# Shaping a nanobody against prephenate dehydrogenase

A tyrosine stands among the leucines and charged residues of a largely helical patch on prephenate dehydrogenase, the target of this nanobody. All structures are computed, and whether a change strengthens, weakens or preserves binding is likewise calculated, not measured.

Target sequence: MQAIIEKLNENLKVVYRQALDADKKLDELQQQGHGKFASLFTKDAGFGFEAKRFKPYVLDVAADVDALSKSEQLDEEQLKKTVFKLQQLLQLLATFK

Starting nanobody: QVQLVEYGGGSVQAGGYLRLSCVASGSISSIRAMGWYRQAPGKERELVASIAGSAIIEYADSVKGRFTISRDNAKNTVYLQMNSLKPEDTAVYYCAARGPGGSSFGYWGQGTQVTVSS

Co-folded model of the target and the binder:
Amino acid sequence: MQAIIEKLNENLKVVYRQALDADKKLDELQQQGHGKFASLFTKDAGFGFEAKRFKPYVLDVAADVDALSKSEQLDEEQLKKTVFKLQQLLQLLATFK
Amino acid sequence: QVQLVEYGGGSVQAGGYLRLSCVASGSISSIRAMGWYRQAPGKERELVASIAGSAIIEYADSVKGRFTISRDNAKNTVYLQMNSLKPEDTAVYYCAARGPGGSSFGYWGQGTQVTVSS
């Protein structure tokens, strides 16, 4: 339990820095008039909202990890959902090289 | 609906310390991040510190090493420990909270005055 939470939190720290950089690039593109942005994910990604920047999604995963850390027993369905959301963030951020 | 109430503001001499607290009530399970902003007279409101979960903490460069943000285990109270205070830290300090999907903090307290005299 504790080792899984620690690994998720380490991944979150990395993802958060990447998200801030990507959001800055998106802000610059919008300021340059390079268009209107679609939401980064649809609702089938499991976030329950749509946003045009990465930060709200990373904070949502952070809340999921925090909720997992409060449980005395591992909630396997919530963990699976949390990992899926984190994997989607990592995949999309990788395209923002 | 989230309500935020700040405590702990006041006056202190330079080099001193204060601890602010912010208590959230209402739909607190919807909170994704909490933080502190400040606004000095004639200036724009600026981020001081924010915390999301246990792993994501930000500080303004001007307060790094002097201020520490933390939260209680119930996650409805956030603290700002302010050490080595300078007159430049004089401002109204606002607690803020962010829900899901928002581009910015959407919930705000009424603010608490911090005054640091030389």

Numbering runs sequentially along each chain, without an antibody scheme. Substitutions are always in the nanobody, and each variant is built on and compared with the template, the leading design at that point.

## Variant 1

Problem: Is binding predicted to survive S54L/A55N/E58L?

Solution: No, it falls sharply, and no reliable complex emerges. In the template's CDR2, S54 hydrogen-bonds to target N9, A55 rests against target N9 and K13, and E58 bonds to target Y16 and K55. Leucines cannot make those polar links, a plausible cause.

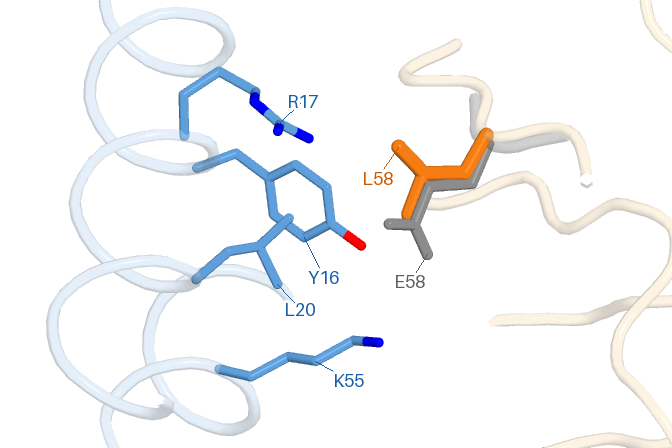
E58L overlaid on the template's pose near target Y16 and K55, with the old side chain gray, the new orange and the target blue. The close-ups each come from a single predicted structure, whose polar contacts are dashed; some don't hold up in repeat predictions, and the text doesn't count them.

## Variant 2

Problem: Does A33M/A55V/S103D help, hurt or leave predicted binding alone?

Solution: It helps, and becomes the template. In CDR1, A33 only grazes target L59, whereas methionine lies against both L59 and K55, probably adding buried surface. V55 keeps alanine's contacts with target N9 and K13. Neither residue at CDR3 position 103 makes a lasting contact.

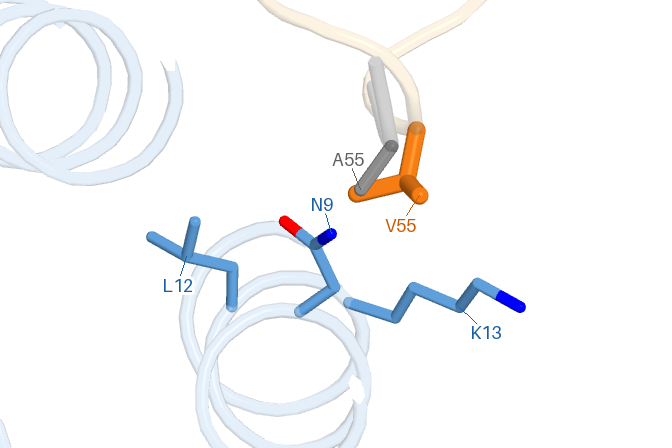
A55V beside target N9, L12 and K13.

## Variant 3

Problem: Is the modelled complex favoured or disfavoured by G53V/V55P?

Solution: Disfavoured. V53 presses on target D66, which glycine only brushed, and P55 retains valine's contacts. E58 reaches target L20, but framework R71 loses its salt bridge to target D66 and P100 leaves target F49. A greasy side chain may be crowding the aspartate.

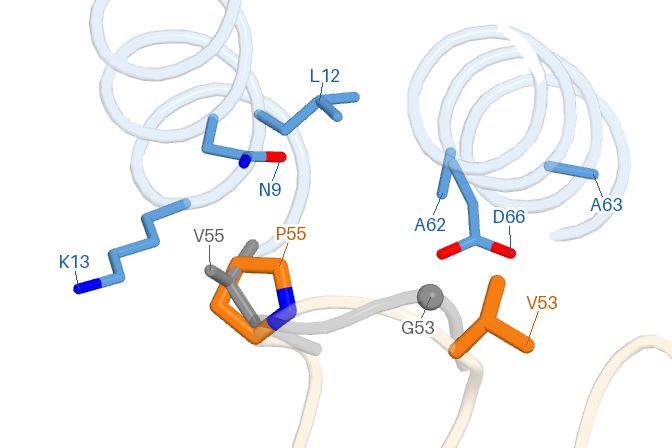
G53V/V55P near target N9, K13 and D66.

## Variant 4

Problem: Is predicted binding preserved with A52Y/R98M?

Solution: No, it drops steeply, with no dependable pose. CDR2's A52 skims target L59 in the template, where a tyrosine ring may not fit. CDR3's R98 leans on the same leucine, so either substitution could be responsible.

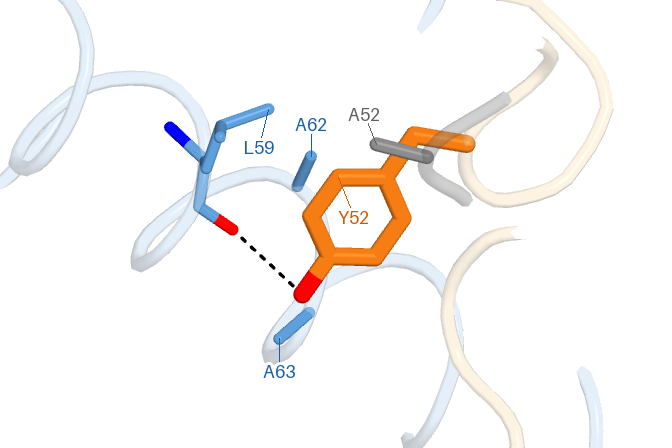
A52Y beside target L59, A62 and A63.

## Variant 5

Problem: How does R32E/I56V rate in the model?

Solution: It hurts badly, and the nanobody cannot be placed convincingly. CDR1's R32 normally lies along target L59 and A63 and pairs with D60, which glutamate would likely repel. Valine also shortens I56, the CDR2 contact with target Y16 and L59.

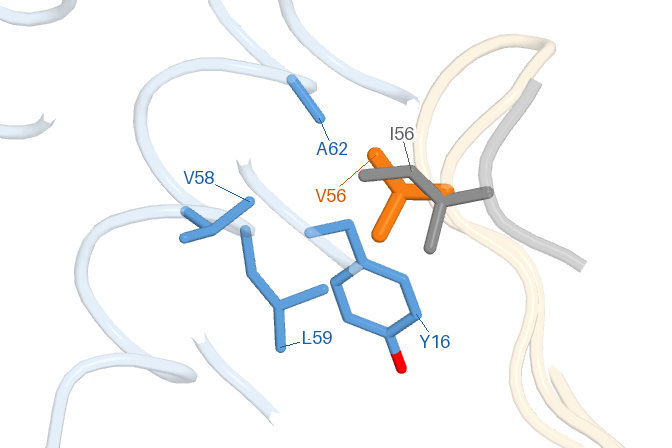
I56V near target Y16 and L59.

## Variant 6

Problem: Is complex formation expected to gain or lose from R32Y/G102A?

Solution: It loses heavily, leaving the pose uncertain. Tyrosine cannot reproduce R32's salt bridge to target D60. Alanine might also restrict CDR3 at G102, which just brushes target P56.

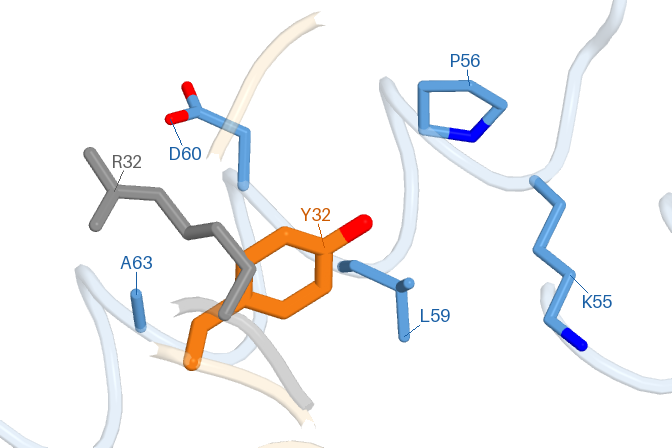
R32Y overlaid on the template's pose near target L59, D60 and A63.

## Variant 7

Problem: Does predicted binding hold with R98Q/P100K?

Solution: It holds and improves, making this the template. Q98 keeps arginine's contact with target L59 without holding a positive charge near target K55, which probably relieves repulsion. K100 takes over proline's contact with target F49. S54 gives up its hydrogen bond to target N9 and now bonds to D66.

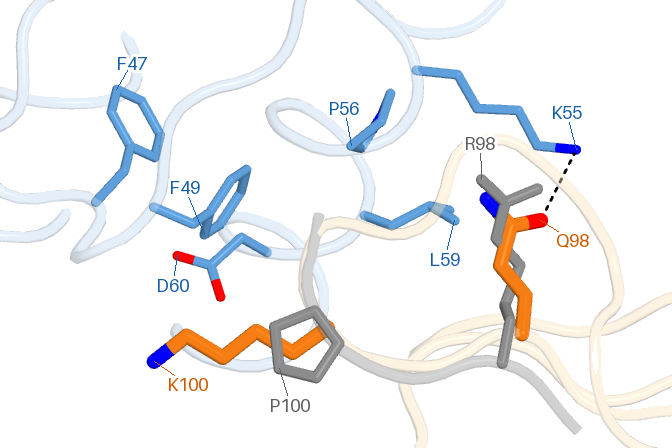
R98Q/P100K near target F49, K55 and L59.

## Variant 8

Problem: Is S54G/Q98R/G101D computed to be helpful, harmful or neutral?

Solution: Very harmful. G54 loses serine's hydrogen bond to target D66, and R98, while touching target K55 and L59, restores the like-charge pairing. D101 sets a carboxylate against target F49, which glycine only grazed. Any of these could contribute.

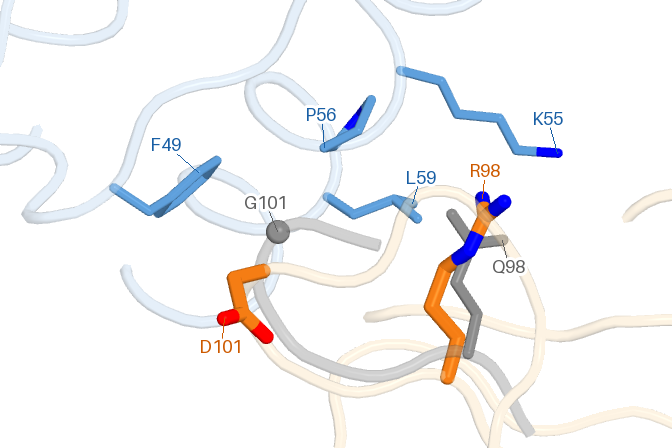
Q98R/G101D near target F49, K55 and L59.

## Variant 9

Problem: Does M33A/S54P favour or disfavour the predicted complex?

Solution: It disfavours it. M33 spans target Y16, K55 and L59, while alanine scarcely reaches L59. P54 touches target D66 but lacks serine's hydrogen bond. A new bond from E58 to target Y16 apparently cannot compensate.

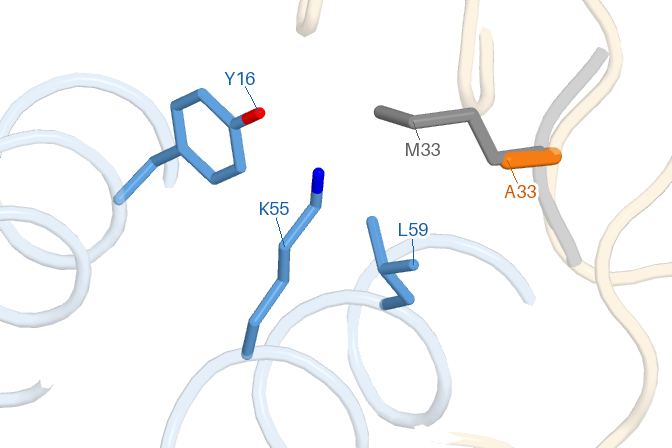
M33A beside target Y16, K55 and L59.

## Variant 10

Problem: Is modelled binding retained with R32K/E58N?

Solution: No, it is greatly reduced, with no trustworthy pose. Lysine keeps the charge facing target D60 but lacks arginine's broad guanidinium group. Asparagine removes the charge of E58, which in this template touches target Y16 and pairs with R17. Either loss might explain the result.

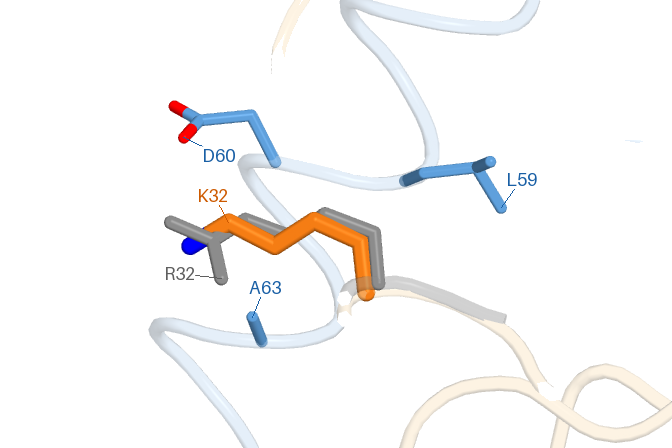
R32K beside target L59, D60 and A63.

## Variant 11

Problem: Does the model rate I56Y/G102I as a help, a hindrance or neither?

Solution: A severe hindrance. I56 meets target Y16, and tyrosine adds target L12 and A62, even hydrogen-bonding to L12's backbone. I102, like glycine, hardly meets target P56. D103 gains that proline, while E58 comes away from target Y16. The contacts do not readily explain so large a drop.

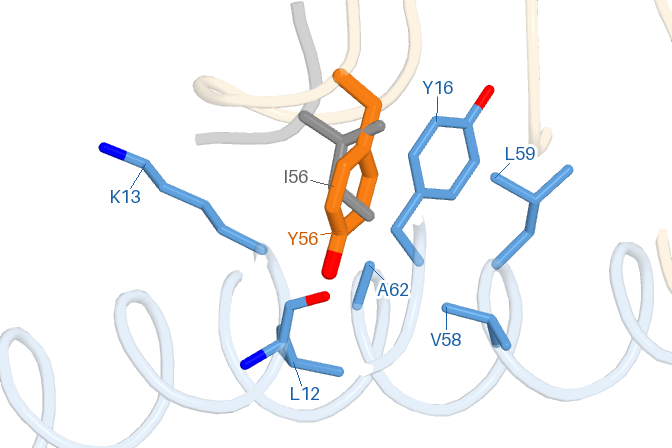
I56Y among target L12, Y16 and A62.

## Variant 12

Problem: Is the computed complex favoured or disfavoured by M33V/Q98W?

Solution: Strongly disfavoured. V33 keeps target L59 but loses Y16 and K55. W98 touches L59 as glutamine did, while R32 loses that leucine, perhaps through crowding. E58 gains bonds to target Y16 and K55, to no avail.

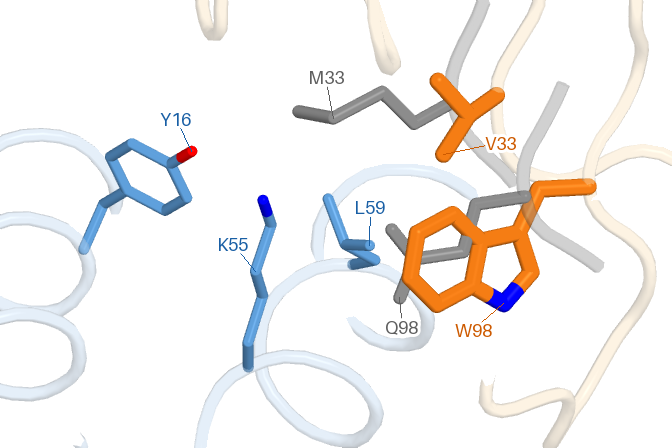
M33V/Q98W around target Y16, K55 and L59.

## Variant 13

Problem: Is binding expected to be preserved with V55A/Q98A?

Solution: No, it is reduced. A55 still meets target N9 and K13, but A98 falls short of target L59, the likelier cost. Meanwhile S54 bonds to target N9 and D103 reaches target P56.

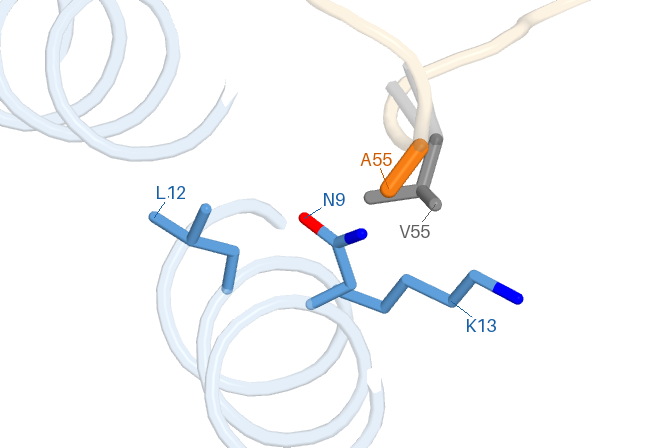
V55A beside target N9, L12 and K13.

## Variant 14

Problem: Does Q98I/G102E help or hurt predicted binding?

Solution: It helps, and becomes the template. Isoleucine replaces glutamine against target L59, plausibly a better match for a nonpolar neighbour. E102, like glycine, only skims target P56. D103 settles against that proline, while M33 lets go of target K55.

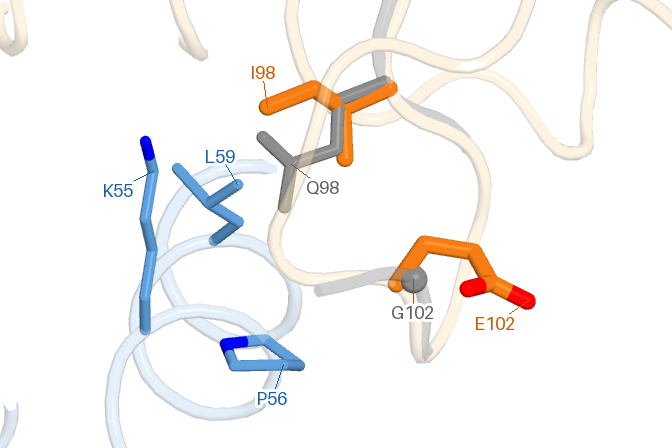
Q98I/G102E near target K55, P56 and L59.

## Variant 15

Problem: Is modelled complex formation favoured by V55I/G101E/E102D?

Solution: No, it is disfavoured. I55 adds target L12 to valine's contacts, E101 moves against target F49, and D102 stays marginal to target P56. I56 and N73 gain target L12 and K70 respectively, but framework K75 loses its salt bridge to target D66. That loss alone seems insufficient, and an acid beside F49 may be unwelcome.

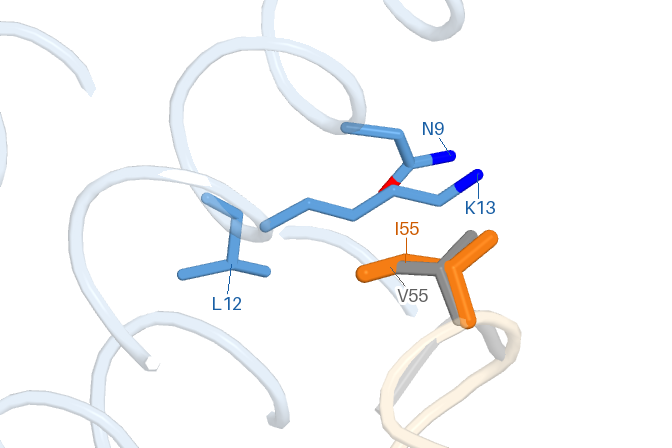
V55I beside target N9, L12 and K13.

## Variant 16

Problem: Is predicted binding preserved with S30R/M34T?

Solution: Yes, essentially, and the template stays. Neither CDR1 position holds a lasting target contact before or after. K75 loses its salt bridge to target D66, perhaps offset as N73 engages target D66 and K70 and S54 bonds to target N9.

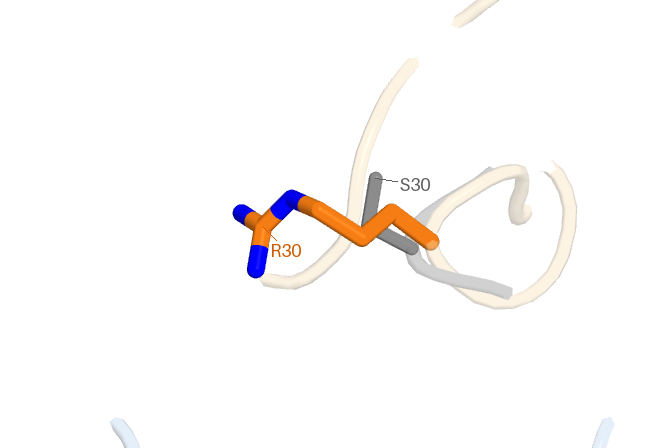
S30R, with no target residue close enough to draw.

## What the target wants

Variant 14 is the best design, carrying A33M/A55V/R98I/P100K/G102E/S103D. It has a confidently modelled interface and is predicted to bind far better than the start.

Final nanobody: QVQLVEYGGGSVQAGGYLRLSCVASGSISSIRMMGWYRQAPGKERELVASIAGSVIIEYADSVKGRFTISRDNAKNTVYLQMNSLKPEDTAVYYCAAIGKGEDSFGYWGQGTQVTVSS

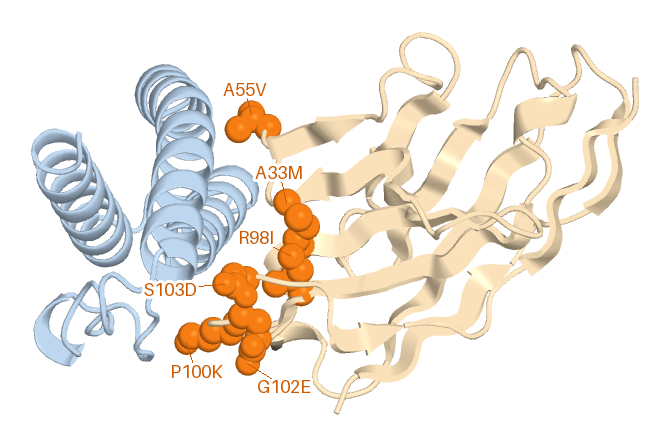
The final complex, with the target pale blue, the nanobody pale orange and side chains that differ from the start as orange spheres.

Substitutions always came in groups, so individual roles remain inferences. The predictions favour covering target L59 and Y16 with flexible methionine at nanobody position 33, isoleucines at 56 and 98, and modest valine at 55 against target N9 and K13. Around that core, they favour R32 paired with target D60, E58 hydrogen-bonded to target Y16, and framework R71 and K75 paired with target D66. In CDR3, K100 rests on target F49 and D103 on target P56.

The predictions argue against replacing the nanobody's R32 or E58, shortening M33, or putting a positive charge at 98 beside target K55. Large aromatics at nanobody positions 52, 56 and 98, and acids at 101, also appear only in variants predicted to bind less well.